Substitutions in a minibinder against Sphingomonas homogentisate 1,2-dioxygenase

The target is homogentisate 1,2-dioxygenase from Sphingomonas, possibly a single domain of it.

Target sequence: MPAIILIPLLFLAASPQAMPAMDHVPVACPAKAVPLPAGLEGWIRKRPSRAGATVKAATTLPLGTSVTATLLPTLALTYAVRPGKPGTPANSGGMFVFNVPDYGRYRVALGASAWIDVLSGKSPATSVAHSHGPDCTGIRKMVDFDLKPGRYLLQLAGNTAPTLSLMIVRVPSD

Starting binder: MTEEDEETAREMEAEMRALARALGFTPEHEEVLAAELRKLLKEGFPEKAATGEDVNGVVWYDFLVFLKKYRKSLQ

Predicted complex (target, then binder):
Amino acid sequence: MPAIILIPLLFLAASPQAMPAMDHVPVACPAKAVPLPAGLEGWIRKRPSRAGATVKAATTLPLGTSVTATLLPTLALTYAVRPGKPGTPANSGGMFVFNVPDYGRYRVALGASAWIDVLSGKSPATSVAHSHGPDCTGIRKMVDFDLKPGRYLLQLAGNTAPTLSLMIVRVPSD
Amino acid sequence: MTEEDEETAREMEAEMRALARALGFTPEHEEVLAAELRKLLKEGFPEKAATGEDVNGVVWYDFLVFLKKYRKSLQ
Repeated sequence: MPAIILIPLLFLAASPQAMPAMDHVPVACPAKAVPLPAGLEGWIRKRPSRAGATVKAATTLPLGTSVTATLLPTLALTYAVRPGKPGTPANSGGMFVFNVPDYGRYRVALGASAWIDVLSGKSPATSVAHSHGPDCTGIRKMVDFDLKPGRYLLQLAGNTAPTLSLMIVRVPSD
Repeated sequence: MTEEDEETAREMEAEMRALARALGFTPEHEEVLAAELRKLLKEGFPEKAATGEDVNGVVWYDFLVFLKKYRKSLQ
């Protein structure tokens, strides 16, 4: 009989029903919608989108479109440049492309703390601001870039889950 | 190499061997992969001390590039 490694799949349900005390995690989020940062008002209206494994396969992400990105295992990825924090084989990531029509500030909003790079070709853009999202919005990371018109690659790396909420918007100028 | 570095190397090698078995590598191929991982770790630990970079992530990145090329070469 050939040995089949199915044991790892059985590990996923170590505690299918947690003890009642373990389920009692305080949650401070109100039932009503929490205000979203300017430009991210569409955050909750998510569409499915698959990240690409390579630069050539990278999916176009329209500005202002909120997505639930389906990511790929780290092993499946060929990045344009090594991410600053590439992650482990247990992590997921992927690539998107987006088009910048006008000079401005652009915000990448994420539902987790995955590593991101914004590239023009192989040249990384330098972020100009970095913050956590407001509590109770589902936004966990926001990174701002001052970008000129052009086509950009978004690299995502080191995400713990196989999916990631993602949106790129132009931030209103001050 | 510090005692912490030795523990890290053992943990990463164990993870690598589990990955290799899941991908269907033979025990002989696992030893080739293990030798490469050890080489990358030996090179990476001094760089960790000098730069503060995420050395474990960098070693994994370089190792997975090697693994993909090696697997393709066996086709």

Every structure and binding outcome here is a computed prediction, with no experiment behind it.

1. Introduced into the binder, M16→A gives an improved predicted affinity. Position 16 lies in the binder's first helix, and neither methionine nor alanine makes a lasting contact with the target, so the interface offers no direct explanation. Alanine is small and favors helices, and it may help the binder's own helices settle together. The variant becomes the baseline, the best design so far, against which further substitutions are judged.

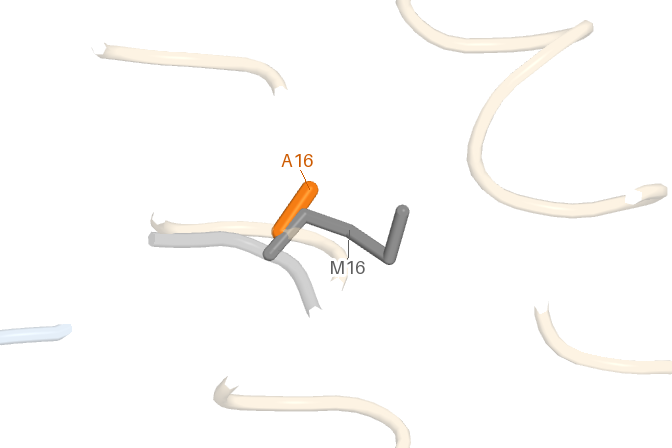
M16→A is shown with the old side chain in gray and the new one in orange; target residues are blue in these close-ups, but none is near enough to appear here. Each close-up shows one of several predicted models, with close polar atoms joined by dashes; the text follows the consensus of the predictions, so the two can differ.

2. With H29→Q/L41→A/P46→A in place, the binder is predicted to underperform the baseline. All three positions are in the second helix, and none engages the target before or after. Trimming leucine to alanine could weaken the binder's internal packing, but the contacts do not account for the loss, and no one substitution can be blamed. The baseline stands.

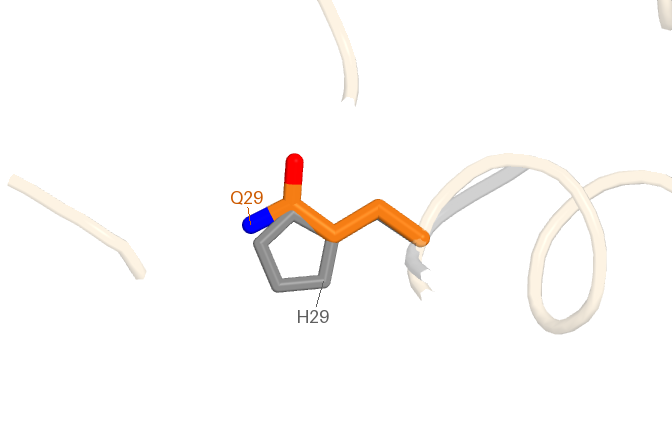
H29→Q is shown with the old binder laid onto the new pose and no target residue close enough to draw.

3. Predicted binding after Y61→D is much weaker. In the baseline, Y61 extends from the binder's third helix to lie against R82, P83 and P86 in a target loop. With aspartate there, the model cannot place the binder reliably. An aromatic ring offers a broad face to proline rings and to the long side chain of arginine. A short carboxylate might seem a good partner for the target's R82, but it probably cannot replace that surface and is costly to bury. Y61 stays.

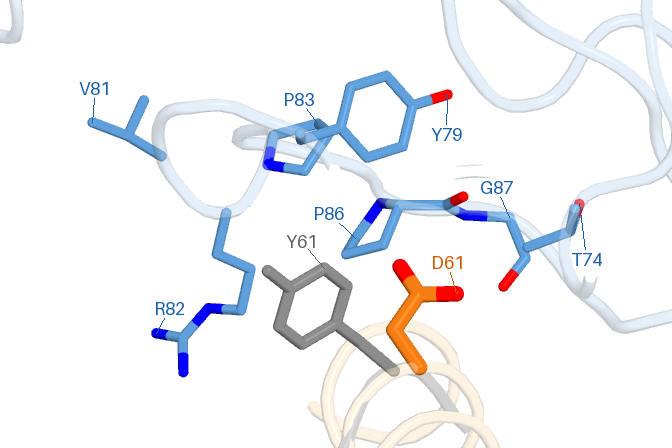
Y61→D is shown with the variant laid onto the earlier pose, among target residues including R82, P83 and P86.

4. The A50→R/N56→I variant may well bind about as tightly as the baseline, going by the prediction. Position 50 is in the binder's second helix and position 56 in its third. Neither the old nor the new side chains hold a contact with the target, which is presumably why an added charge and an added hydrophobic group make so little difference. The pair is not kept.

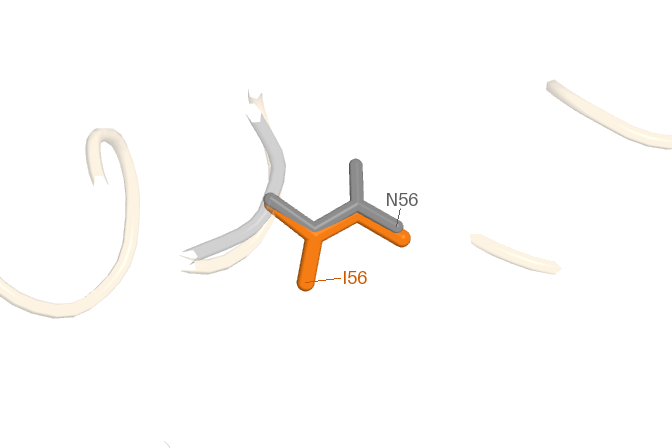
N56→I is shown, with no target residue within drawing range.

5. Introduced together, E43→K/G52→E/V65→T raise the predicted affinity. These sit in the binder's second helix, the following loop and the third helix, respectively, and none has a persistent target contact in either form. There is a change nearby, however: the binder's D54 now rests against the target's K85. Replacing a flexible glycine might steady the loop that carries D54, bringing an acidic side chain alongside a basic one. That is an inference, and the gain belongs to the three as a group. All enter the baseline.

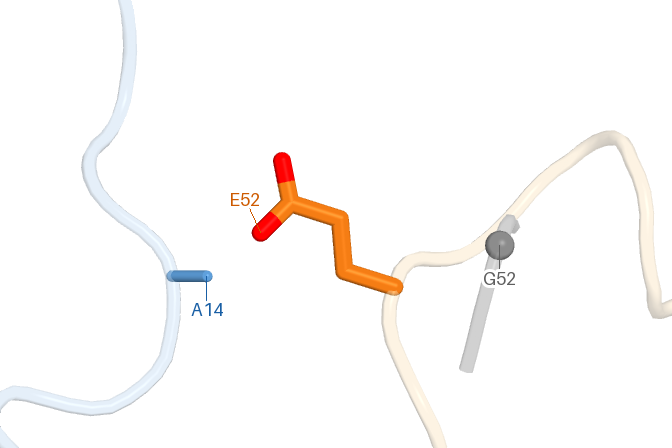
G52→E is shown near the target's A14, with the old binder laid onto the new pose.

6. With K42→A in place, the binder is expected to match the baseline, more or less. Both lysine and alanine at this second-helix position stay clear of the target, and the positive charge seems dispensable. The baseline keeps K42.

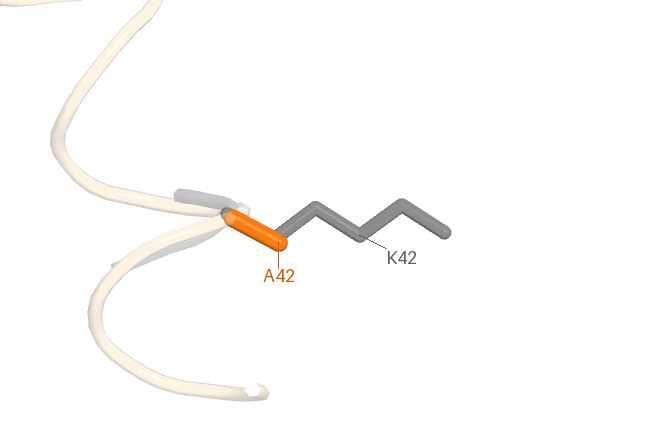
K42→A is shown, with no target residue near enough to include.

7. Modelled binding after W60→I/L64→I/K68→E is far weaker, and no dependable complex emerges. These residues run along one face of the binder's third helix. In the baseline, W60 covers the target's T88 and P89, while L64 nestles among its T74, L75 and P89. The binder's K68 leans on the target's L75 and hydrogen-bonds to the backbone of L75 and L77.

Each replacement has a plausible cost. Isoleucine has much less surface than tryptophan, and it branches closer to the backbone than leucine does. Glutamate cannot donate hydrogen bonds to backbone carbonyls as lysine can. Their separate contributions are unknown, and all three are discarded.

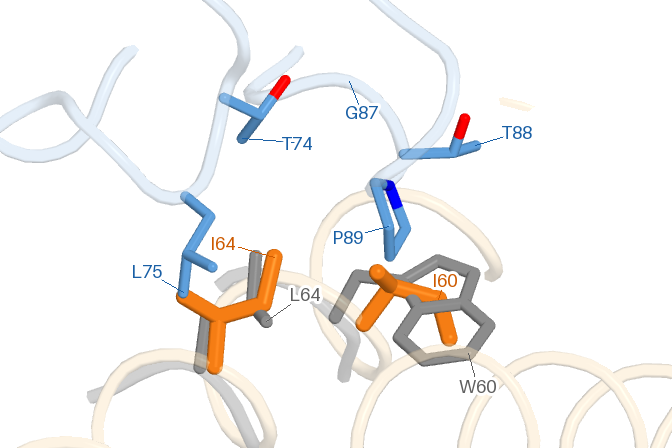
L64→I and W60→I are shown with the variant laid onto the earlier pose, beside target residues T74, L75, G87, T88 and P89.

8. The E15→Y/L19→Q/L64→V variant is likely, on the model's evidence, to bind much less tightly than the baseline. In the binder's first helix, E15 only grazes the target's P89 and A90, whereas L19 sits against P89. From the third helix, L64 meets that same proline and links it to the target's T74 and L75. After the substitutions, the binder's position becomes uncertain. A polar glutamine and a shorter valine would plausibly loosen the nonpolar enclosure around the proline, although the bulky tyrosine could also interfere. The baseline is unchanged.

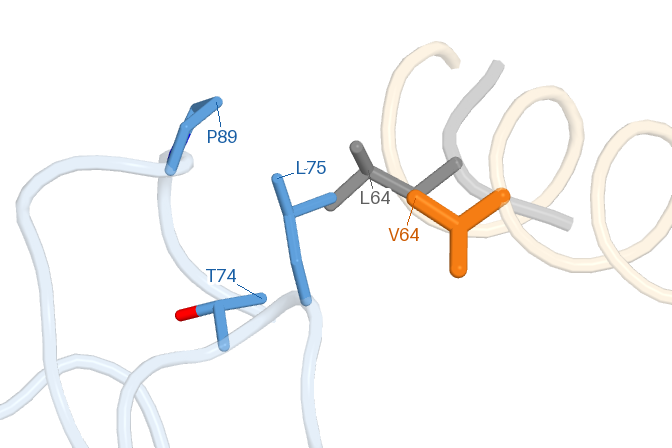
L64→V is shown with target residues T74, L75 and P89.

9. Introduced into the binder, D54→Y/K68→F leave the predicted affinity badly compromised, with no trustworthy docking arrangement. The binder's loop residue D54 had been touching the target's K85, and K68 had been bonding to the backbone of the target's L75 and L77. Tyrosine gives up the charge that complements a lysine. Phenylalanine could in principle lie against the target's L75, but its ring cannot supply those hydrogen bonds. Extra aromatic surface seems a poor exchange for polar complementarity, though either substitution could be responsible. Neither is retained.

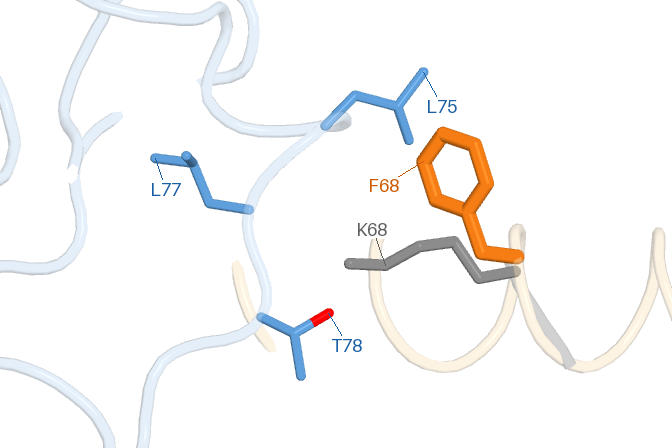
K68→F is shown with the variant laid onto the earlier pose, next to target residues L75, L77 and T78.

10. With E6→K in place, the binder appears in the prediction to be about level with the baseline. This charge reversal is near the beginning of the binder's first helix, where neither side chain engages the target. The baseline keeps E6.

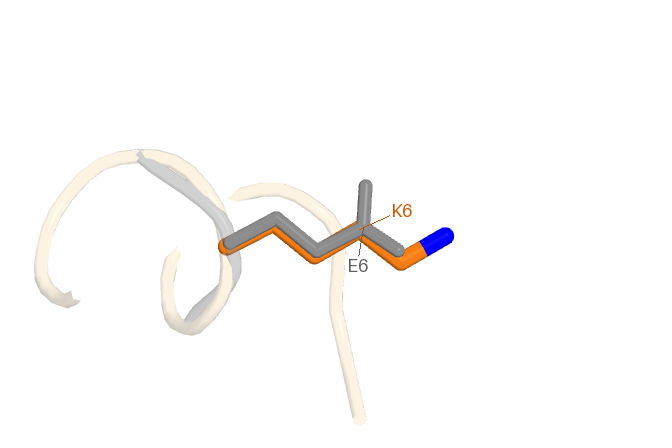
E6→K is shown with the old binder laid onto the new pose and no target residue close by.

11. Computed binding after G57→L/W60→M is much weaker. Both positions are in the binder's third helix. G57 had just brushed the target's P86 and G87, while W60 lay over its T88 and P89. The variant docks differently, with L57 against the target's K85 and M60 holding no regular contact. Leucine may crowd a spot where glycine lets the target loop approach closely, and flexible methionine may be a poor stand-in for the flat indole. The two effects cannot be separated, and both original residues stay.

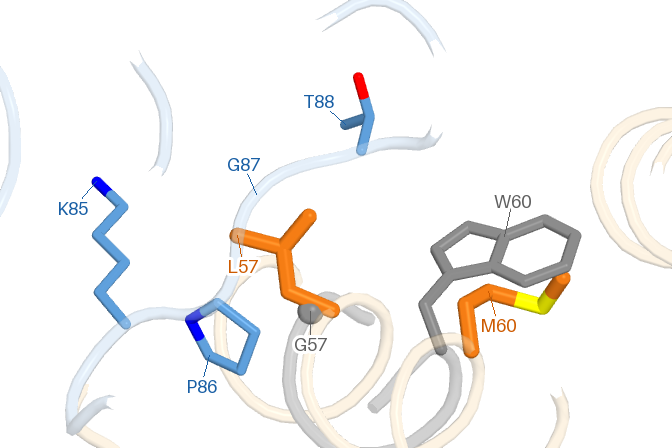
G57→L and W60→M are shown with the old binder laid onto the new pose, alongside target residues K85, P86, G87 and T88.

12. The L23→Y/V58→I variant may well bind less tightly than the baseline, according to the model. The partners stay the same: position 23 in the binder's first helix still meets the target's L75, and position 58 in the third helix still meets its R82. The contacts therefore leave the decline unexplained. Both replacements are larger, so one or both may fit less comfortably. The pair is dropped.

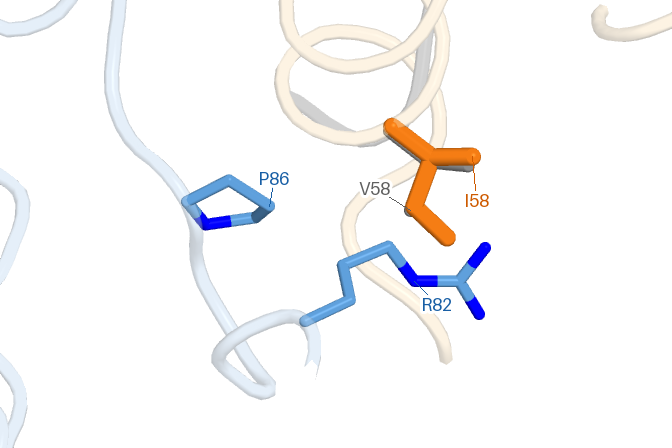
V58→I is shown with the target's R82 and P86.

13. Introduced as a pair, E6→K/P46→A improve the predicted affinity. Neither position, in the binder's first and second helices respectively, has a sustained contact with the target before or after. E6→K alone made little difference on this same baseline in round 10, which points to P46→A or to the combination. Replacing a helical proline with alanine restores a backbone hydrogen-bond donor and could regularize the helix. P46→A was also in the losing set of round 2, but with different companions and on an earlier baseline, and it has not been tested alone. Both substitutions are carried forward.

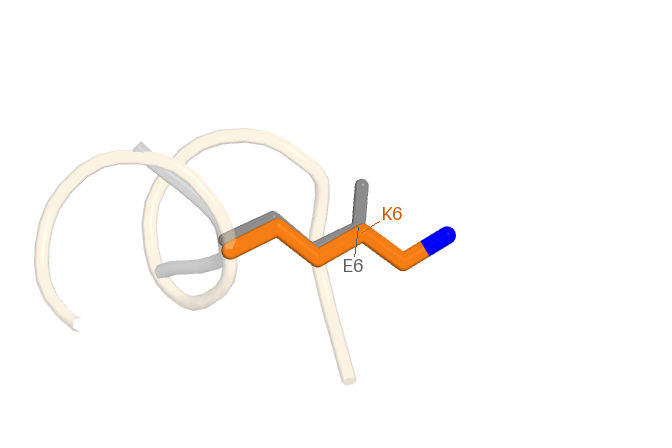
E6→K is shown, with no target residue close enough to appear.

14. With L19→A/L64→N in place, the binder is predicted to fall far short of the baseline, and it shifts on the target. In the first helix, A19 still touches the target's P89. In the third, N64 keeps contact with the target's L75 and hydrogen-bonds to the backbone of its G87, but loses the leucine's contacts with T74 and P89.

Elsewhere, the binder's E15 now touches and hydrogen-bonds to the target's T88, and its F63 reaches the target's P89. Meanwhile the binder's V58 parts from the target's R82, and its K68 loses the bond to the target's L75 backbone. The new hydrogen bonds apparently do not compensate for the close nonpolar fit of the two leucines and the position they help maintain. The baseline keeps both leucines.

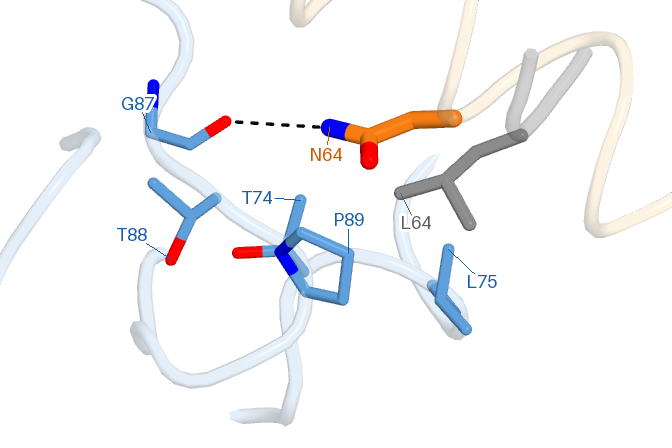
L64→N is shown with target residues T74, L75, G87, T88 and P89.

15. Predicted binding after V58→N is about the same. Like valine, asparagine at this third-helix position lies against the target's R82, and it adds a hydrogen bond to that residue. The bond may do no more than repay the cost of stripping water from the amide. The site evidently accepts a compact side chain of either polarity, and the baseline retains V58.

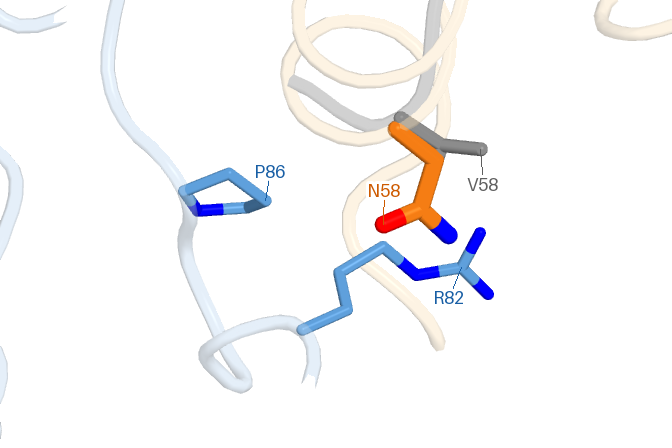
V58→N is shown with the target's R82 and P86.

16. The L23→K/E53→F variant is expected to bind far less tightly than the baseline, and the model finds no convincing placement for it. In the baseline, the binder's L23 lies against the target's L75, and its loop residue E53 forms a salt bridge with the target's R82. Lysine brings a charge to a leucine-to-leucine contact, while phenylalanine removes the charge from an ion pair. Either mismatch could explain the loss, and neither substitution is kept.

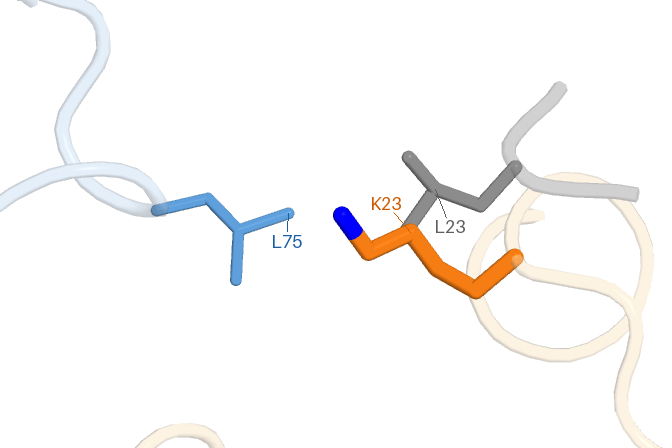
L23→K is shown beside the target's L75.

The best design overall is the baseline from round 13, carrying E6→K/M16→A/E43→K/P46→A/G52→E/V65→T. Its interface is modelled with confidence, and its predicted binding is far better than that of the starting binder.

Final binder: MTEEDKETAREMEAEARALARALGFTPEHEEVLAAELRKLLKKGFAEKAATEEDVNGVVWYDFLTFLKKYRKSLQ

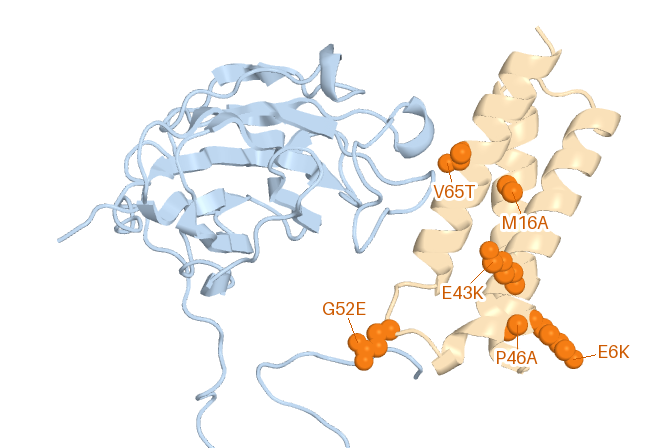
The whole final complex is shown with the target in pale blue, the binder in pale orange and the side chains that differ from the start as orange spheres.

The predictions favor a binder whose third helix presents large, well-fitted side chains to the target's proline-rich loop and the helical T74 and L75. Binder position 61 wants an aromatic ring against the target's R82, P83 and P86, the one requirement supported by a single substitution. The evidence for the other main contacts comes from combined changes. It favors tryptophan at binder position 60 over the target's T88 and P89, leucine at 64 bridging the target's T74, L75 and P89, and leucines at 19 and 23 against the target's P89 and L75, respectively.

Around this nonpolar center, the models favor lysine at binder position 68 to bond with the target's L75 and L77 backbone, and acidic residues at 53 and 54 facing the target's R82 and K85. Binder position 58 accepts valine or asparagine, and 57 is probably best left as glycine. The predictions argue against shrinking the central side chains or making them polar, and against swapping the flanking charges for aromatic rings. Every predicted gain comes from substituting residues that make no lasting target contact, so the favored course is to preserve the binding face and refine the helices and loop that support it.